Nanobody replacements at the surface of a YdaS family helix-turn-helix protein

The nanobody covered a largely nonpolar surface on its target, a YdaS family helix-turn-helix protein, where the N-terminal helices and their connecting loop lie beside a later helix end and loop. Structures and binding effects here were model predictions, so experiments might show something different.

Target sequence: MNLLEFIKPLDKNALQALATRCDTTPGQLKQVAYGNRRANAALAIALDRETSGVVTCEETRPDIDWAYLRNSPASGETPDASRRPLRRRGERRGEDRRQSERRSGDRRA

Starting nanobody: EVQLVESGGGLVQPGGSLRLSCTTSTSGSSIVFEGWYRQAPGKQRELVASIFASGSTYYADSMKGRFTISRDNARNTVFLEMNNLTTEDTAVYYCNAILLSRRYELSSYWGQGTQVTVSS

Predicted structure:
Amino acid sequence: MNLLEFIKPLDKNALQALATRCDTTPGQLKQVAYGNRRANAALAIALDRETSGVVTCEETRPDIDWAYLRNSPASGETPDASRRPLRRRGERRGEDRRQSERRSGDRRA
Amino acid sequence: EVQLVESGGGLVQPGGSLRLSCTTSTSGSSIVFEGWYRQAPGKQRELVASIFASGSTYYADSMKGRFTISRDNARNTVFLEMNNLTTEDTAVYYCNAILLSRRYELSSYWGQGTQVTVSS
């Protein structure tokens, strides 16, 4: 699904909430959706995350080599072909700055 | 506290049909979007069908004409009717809901998944 297809059915409050989650505005989302503006990579990633993968970063920015990025190591690390984000959605709160917040969910199943 | 509960998966022969259900407890939040996703072994999770609070629906191209999404708003239950199933449809099926809280905060929730197996 592209961004226009996703936001067109949304009411005003849902669109504002999506924009807030993506650190942008409803106006910016509309400009990107109608093709008047290109999303930067950060917005493309946020849309992928916040729409549950419905509006993929590949759909929003097909010019970016996402496959390369997904397989590249963090600075100084060997590529991990099995790499998957380990972040747990329920753990993300602004005050949640525990010592190991990046990996705090691994103890659970 | 939001829970999504899937049901209706199982074993079916090729050409058969299944109906999946997902019931969402909202705890005062409103449903904005619901989607059915599937993940076959060794593949990425993919969108199958979705429905918005408005009633607008979307289907992935490969599912068109075989799958139907619908909602019972009184029970906060979304359905996926799957017809003419093939072995290619074998996967774990997940429901997803995007909710808007009374404070206008958007959050996404997933069910635990239900196995659909299409086998002769």
């Amino acid at each position: 699904m592209n961004l226009l297809e996703f936001i067109k059915p949304l009411d005003k409050n849902a669109l504002q909430a999506l924009a807030t989650r993506c650190d942008t505005t409803p106006g910016q989302l509309k400009q990107v959706a109608y093709g008047n503006r290109r999303a930067n990579a950060a917005l493309a990633i946020a849309l992928d995350r916040e729409t549950s993968g419905v509006v993929t970063c590949e759909e929003t920015r097909p010019d970016i080599d996402w496959a390369y990025l997904r397989n590249s190591p963090a600075s100084g690390e060997t590529p991990d072909a099995s790499r998957r984000p380990l972040r747990r959605r329920g753990e993300r709160r602004g005050e949640d700055r525990r010592q190991s917040e990046r990996r705090s969910g691994d103890r659970r199943a | 506290e939001v829970q999504l509960v899937e049901s209706g998966g199982g074993l079916v022969q090729p050409g058969g049909s299944l109906r999946l259900s997902c019931t969402t407890s909202t705890s005062g939040s409103s449903i904005v979007f619901e989607g059915w996703y599937r993940q076959a072994p060794g593949k990425q999770r993919e969108l199958v069908a979705s429905i918005f609070a408005s009633g607008s629906t979307y289907y992935a191209d490969s599912m068109k004409g075989r799958f139907t999404i619908s909602r019972d708003n009184a029970r906060n239950t979304v359905f996926l009717e799957m017809n003419n199933l093939t072995t290619e449809d074998t996967a774990v099926y997940y429901c997803n809901a995007i909710l808007l809280s009374r404070r206008y905060e958007l959050s996404s929730y997933w069910g635990q998944g239900t196995q659909v197996t299409v086998s002769s």

Numbering is sequential along each chain and follows no antibody scheme. At the start, the binder's CDR2 lay over target Met1, Phe6, Pro9 and Leu10, while CDR1 met Phe6, Ala14 and Val54. CDR3 ran along the target helix from Asn13 to Leu18 and joined framework residues around target Thr51 and Ser52. Each variant was built on the current lead, meaning the best design so far, and compared with it.

Leu106Glu replaced a CDR3 leucine that rested against target Ala17 and Leu18. The predicted effect was strongly negative, and no reliable pose emerged. A carboxylate is costly to strip of water, which probably made it a poor partner for these nonpolar residues.

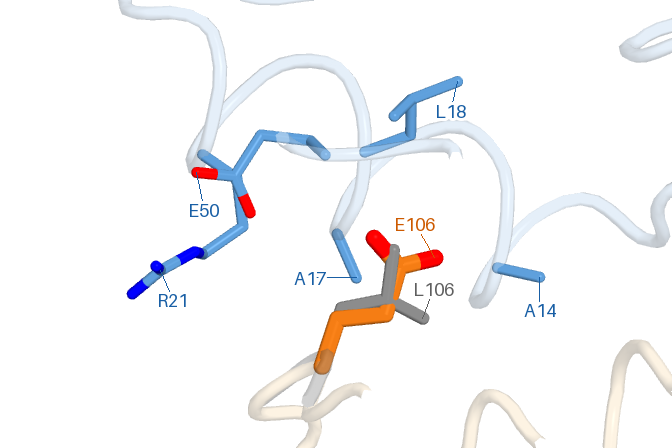
Leu106Glu laid onto the earlier pose, with the old side chain gray, the new one orange, and target Ala14, Ala17, Leu18, Arg21 and Glu50 blue. Here and below, any dashes link polar atoms that lie close in one sampled model; the text counts only contacts that most of the models share.

Ser50Gly removed a CDR2 side chain that only grazed target Met1. Its predicted effect was positive, and the variant became the current lead. Gly50 made no lasting target contact, so the contacts left the gain unexplained.

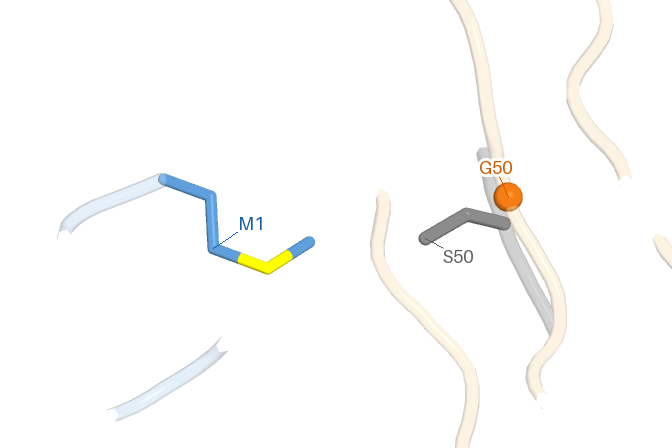
Ser50Gly beside target Met1.

In CDR3, Leu100Phe enlarged a residue lying against target Asn13. This had a negative predicted effect. The ring kept Asn13 and added Ala14 and Ala17, but may have been too bulky to sit comfortably on that helix.

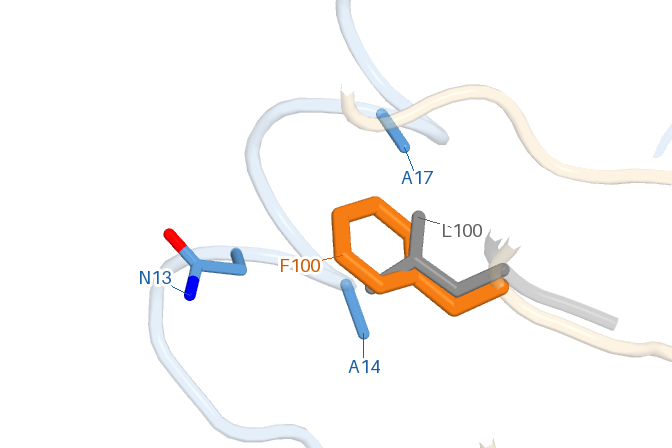
Leu100Phe with target Asn13, Ala14 and Ala17.

Tyr104Ile changed another CDR3 residue that leaned on target Asn13. The prediction was sharply negative, and the binder could not be placed with confidence. Isoleucine branches next to the backbone, which might have disturbed the loop's shape.

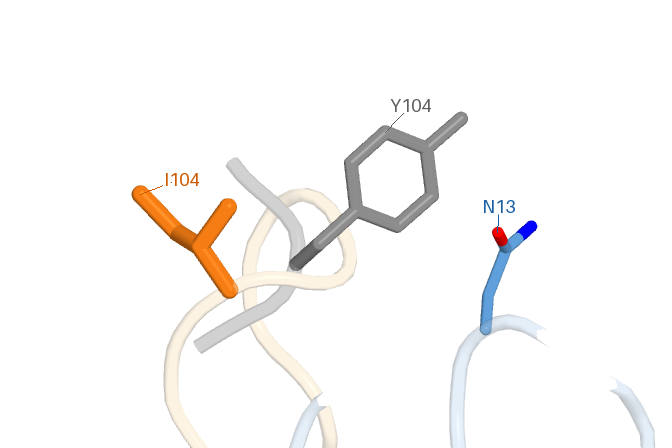
Tyr104Ile laid onto the earlier pose, near target Asn13.

Tyr104Trp put a larger aromatic at the same contact with target Asn13. Here the predicted effect was negative. The binder adopted a different pose, with Trp104 just brushing target Met1 and Val54, suggesting that the indole fitted the original arrangement poorly.

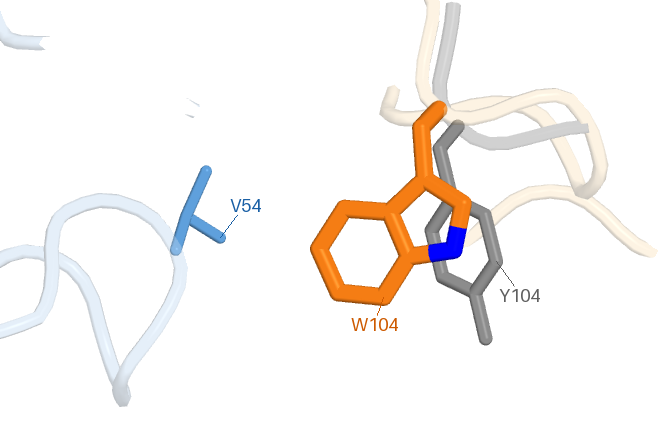
Tyr104Trp and target Val54, with the old binder laid onto the new pose.

Tyr58Phe and Tyr104Ser came together, changing a CDR2 ring on target Met1 and the CDR3 ring on target Asn13. The predicted effect was about neutral, so neither was kept. Phe58 still covered Met1, while Ser104 only skimmed target Ala17. Unless their effects cancelled, neither the Tyr58 hydroxyl nor the Tyr104 ring seemed essential.

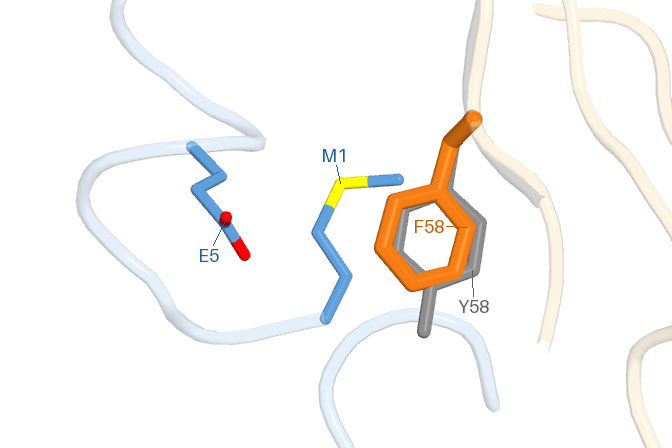
Tyr58Phe with target Met1 and Glu5, the old binder laid onto the new pose.

Phe33Met altered the CDR1 contact with target Phe6 and Val54, alongside Leu100Ile at target Asn13. Together they had a negative predicted effect. Met33 retained both partners, and Ile100 touched target Ala17 as well as Asn13. Either losing a rigid ring or adding a branch near the backbone could have been responsible.

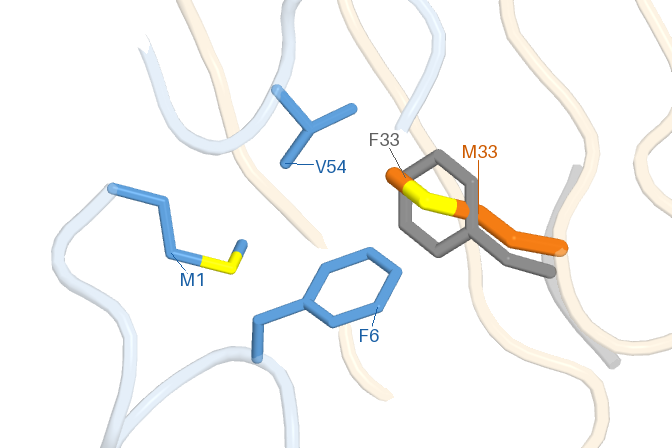
Phe33Met among target Met1, Phe6 and Val54.

Val32Phe replaced a small CDR1 side chain seated on target Ala14. The predicted effect came out negative. Phe32 reached target Phe6 and Leu10 in addition to Ala14, but binder Leu100 lost target Asn13, so the ring may have won its space at a neighbour's expense.

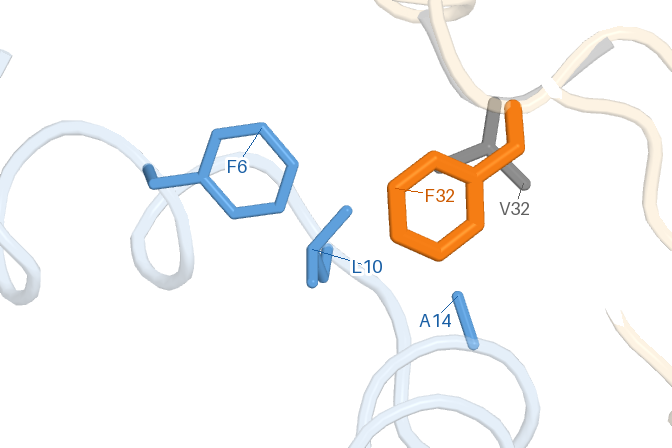
Val32Phe with target Phe6, Leu10 and Ala14.

Ile98Val and Tyr104Asn shortened two CDR3 residues that met target Thr51 and Asn13, respectively. For this pair the predicted effect was negative. In a different pose, Val98 lay against target Leu10 and Asn104 hardly reached target Met1. The rearrangement could not be assigned to either replacement alone.

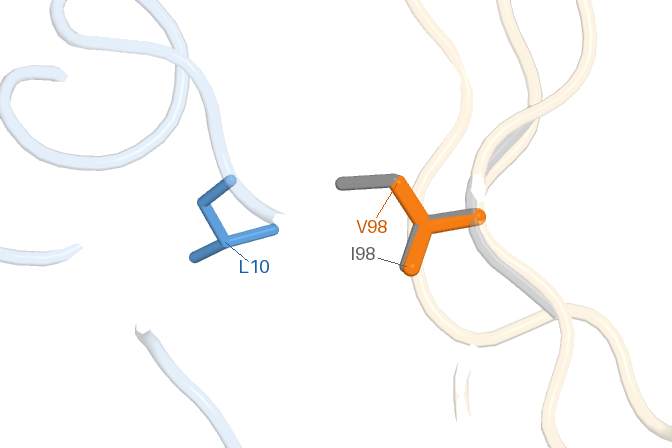
Ile98Val and target Leu10, with the old binder laid onto the new pose.

Val32Trp and Leu100Asp changed the CDR1 contact with target Ala14 and the CDR3 contact with target Asn13. A large negative effect was predicted, with no dependable pose. Crowding by tryptophan and partial burial of a charge were both plausible causes.

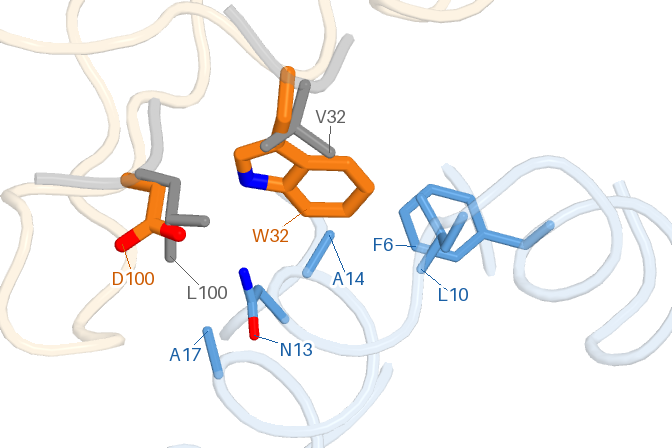
Val32Trp and Leu100Asp with target Phe6, Leu10, Asn13, Ala14 and Ala17.

Ser54Asn and Thr57Ile both fell in CDR2, where the serine lightly touched target Pro9 and the threonine had no consistent target partner. The predicted effect was positive, and both joined Ser50Gly in the current lead. Asn54 now rested on Pro9, while Ile57 still lacked a stable contact. Asparagine's longer reach may have helped, though an indirect contribution from Ile57 remained possible.

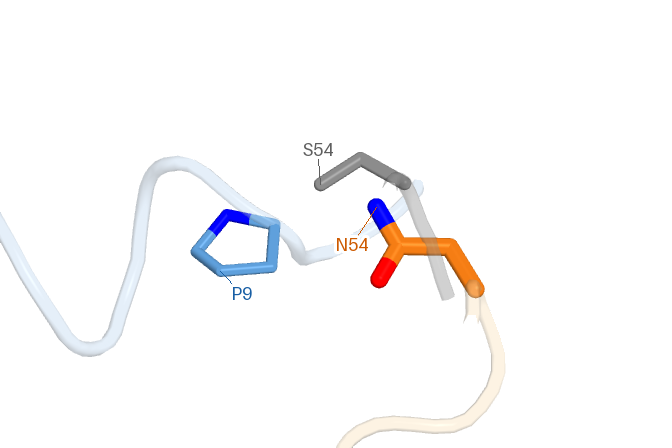
Ser54Asn beside target Pro9.

Phe52Asp replaced the CDR2 ring spanning target Met1, Phe6, Pro9 and Leu10, while Ile98Leu changed the CDR3 contact with target Thr51. Little net effect was predicted, and the current lead stayed. The pose shifted, leaving Asp52 just grazing Pro9 and Leu98 against Phe6. Binder Phe33 gained target Met1, while binder Val32 and Ser56 lost target Ala14 and Pro9, respectively. The new packing perhaps compensated for the missing ring.

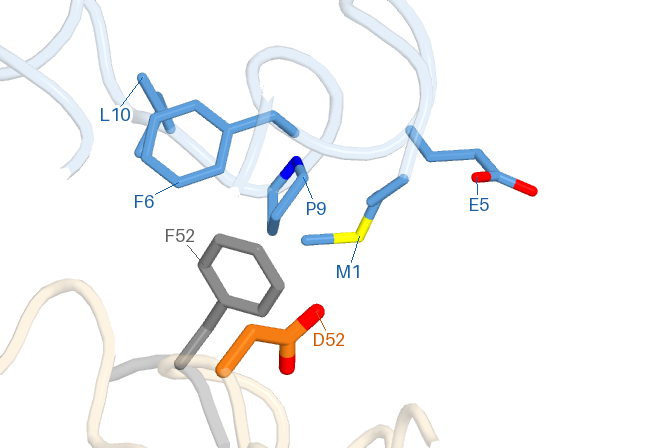
Phe52Asp with target Met1, Glu5, Phe6, Pro9 and Leu10.

Phe33Gly and Tyr58Leu replaced the CDR1 ring on target Phe6 and Val54 and the CDR2 ring on target Met1. Their predicted effect was strongly negative. Gly33 held no steady contact, and Leu58 met target Met1 and Glu5 in a shifted pose. Binder Tyr37 lost its hydrogen bond to the target Ser52 backbone, binder Phe52 left Phe6, and binder Leu47 moved from Val54 to Met1. Binder Ser108 gained packing and a backbone hydrogen bond at target Thr51. One or both rings probably helped hold the wider interface in place.

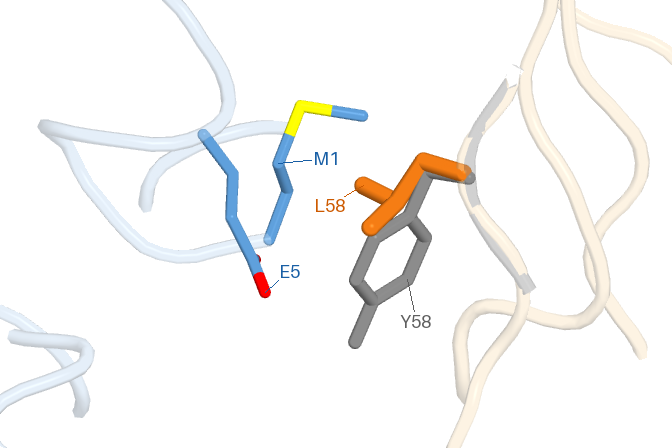
Tyr58Leu with target Met1 and Glu5, the old binder laid onto the new pose.

Ile98Val, now on its own, trimmed one carbon from the CDR3 side chain against target Thr51. The effect was predicted to be heavily negative. Val98 scarcely reached Thr51, and binder Leu106 lost a contact it had in the current lead with target Arg21. Side-chain length seemed to matter here, consistent with the tolerated pair containing Leu98.

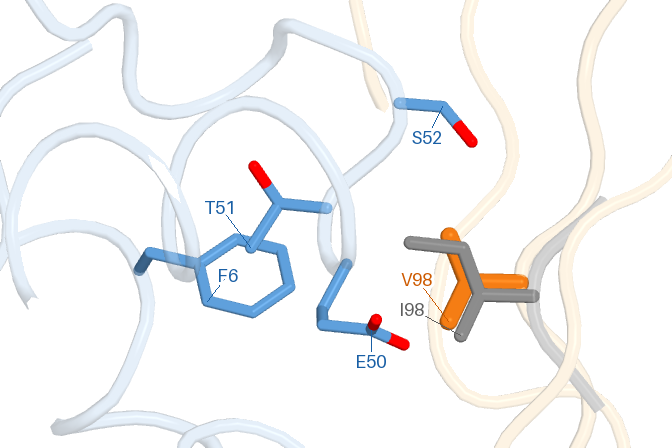
Ile98Val with target Phe6, Glu50, Thr51 and Ser52.

Tyr104Ser was also tried alone, removing the CDR3 ring from target Asn13. Its predicted effect was essentially neutral, and it was not carried forward. Ser104 again only brushed target Ala17, supporting the idea that the ring offered little net benefit.

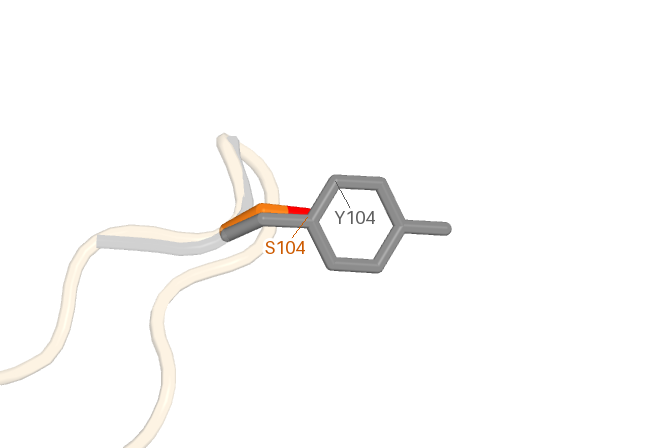
Tyr104Ser, with the old binder laid onto the new pose.

Ser56Asn changed a CDR2 contact with target Pro9, and Ser108Asp changed a CDR3 hydrogen bond to target Ser52. The prediction showed no appreciable change, leaving the current lead in place. Both new residues preserved those interactions, although the pose shifted and binder Leu106 lost target Arg21. Other small polar side chains could apparently do the same jobs.

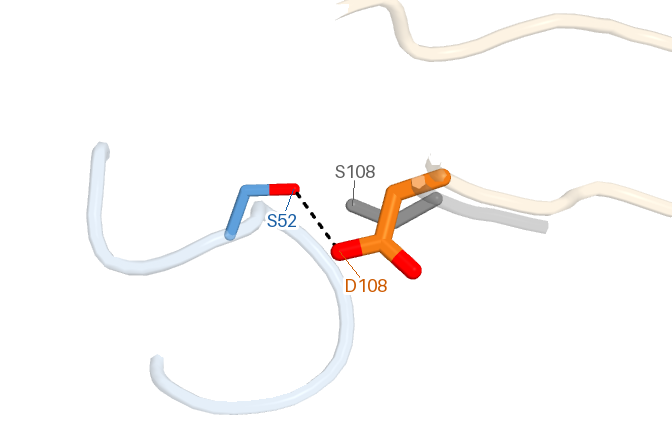
Ser108Asp beside target Ser52.

Tyr104Gly removed the whole CDR3 side chain that lay on target Asn13. This gave a positive predicted effect, and the variant became the current lead. Gly104 made only glancing contact with target Ala17, so new packing did not explain the gain. With serine neutral and isoleucine and tryptophan unfavourable, the loop may have benefited from glycine's backbone freedom.

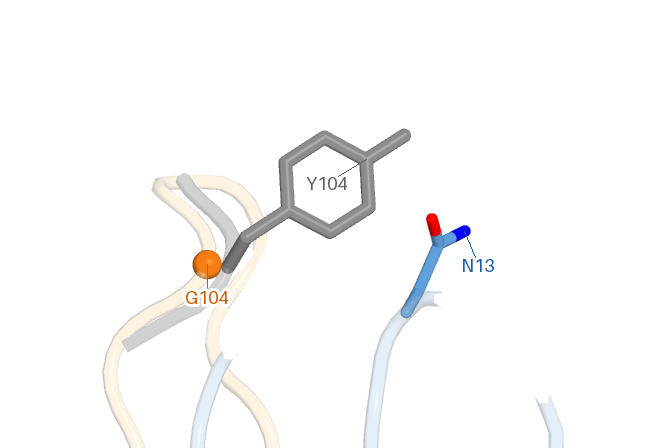
Tyr104Gly near target Asn13.

The best design overall carried Ser50Gly, Ser54Asn, Thr57Ile and Tyr104Gly. Their combined predicted effect relative to the start was strongly positive, and the interface was modelled with confidence.

Final nanobody: EVQLVESGGGLVQPGGSLRLSCTTSTSGSSIVFEGWYRQAPGKQRELVAGIFANGSIYYADSMKGRFTISRDNARNTVFLEMNNLTTEDTAVYYCNAILLSRRGELSSYWGQGTQVTVSS

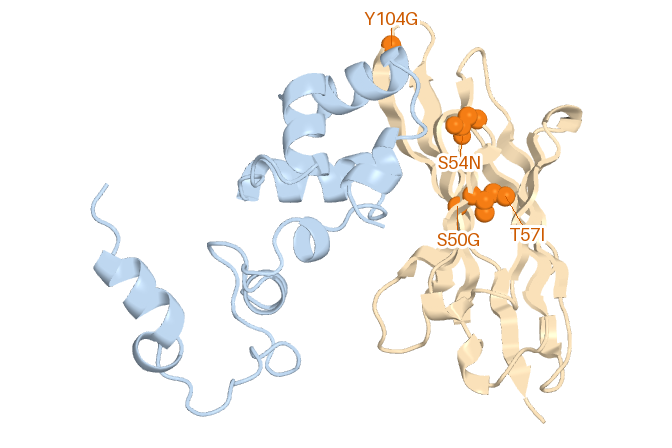
The final complex, with the target pale blue, the binder pale orange and side chains that differ from the start as orange spheres.

For this target, the predictions favoured well-fitted nonpolar side chains on the binder: Phe33 against target Phe6 and Val54, a residue with the reach of Ile98 at target Thr51, and Leu106 along target Ala17, Leu18 and Arg21. A ring at binder position 58 suited target Met1. Binder Phe52 covered the neighbouring patch, although one shifted variant managed without it. Target Ser52 was the polar focus, hydrogen bonding with binder Tyr37, Asn96 and Ser108, while framework Trp110 lay against it and Leu47 covered target Val54.

Around those contacts, the predictions favoured glycine at binder positions 50 and 104, and Asn54 by target Pro9 together with Ile57. They argued against large rings at binder positions 32 and 100, isoleucine or tryptophan at 104, valine at 98 and glutamate at 106. Along the target helix bearing Asn13 and Ala14, the binder's modest Val32 and Leu100 fared better than phenylalanines that touched more of the surface.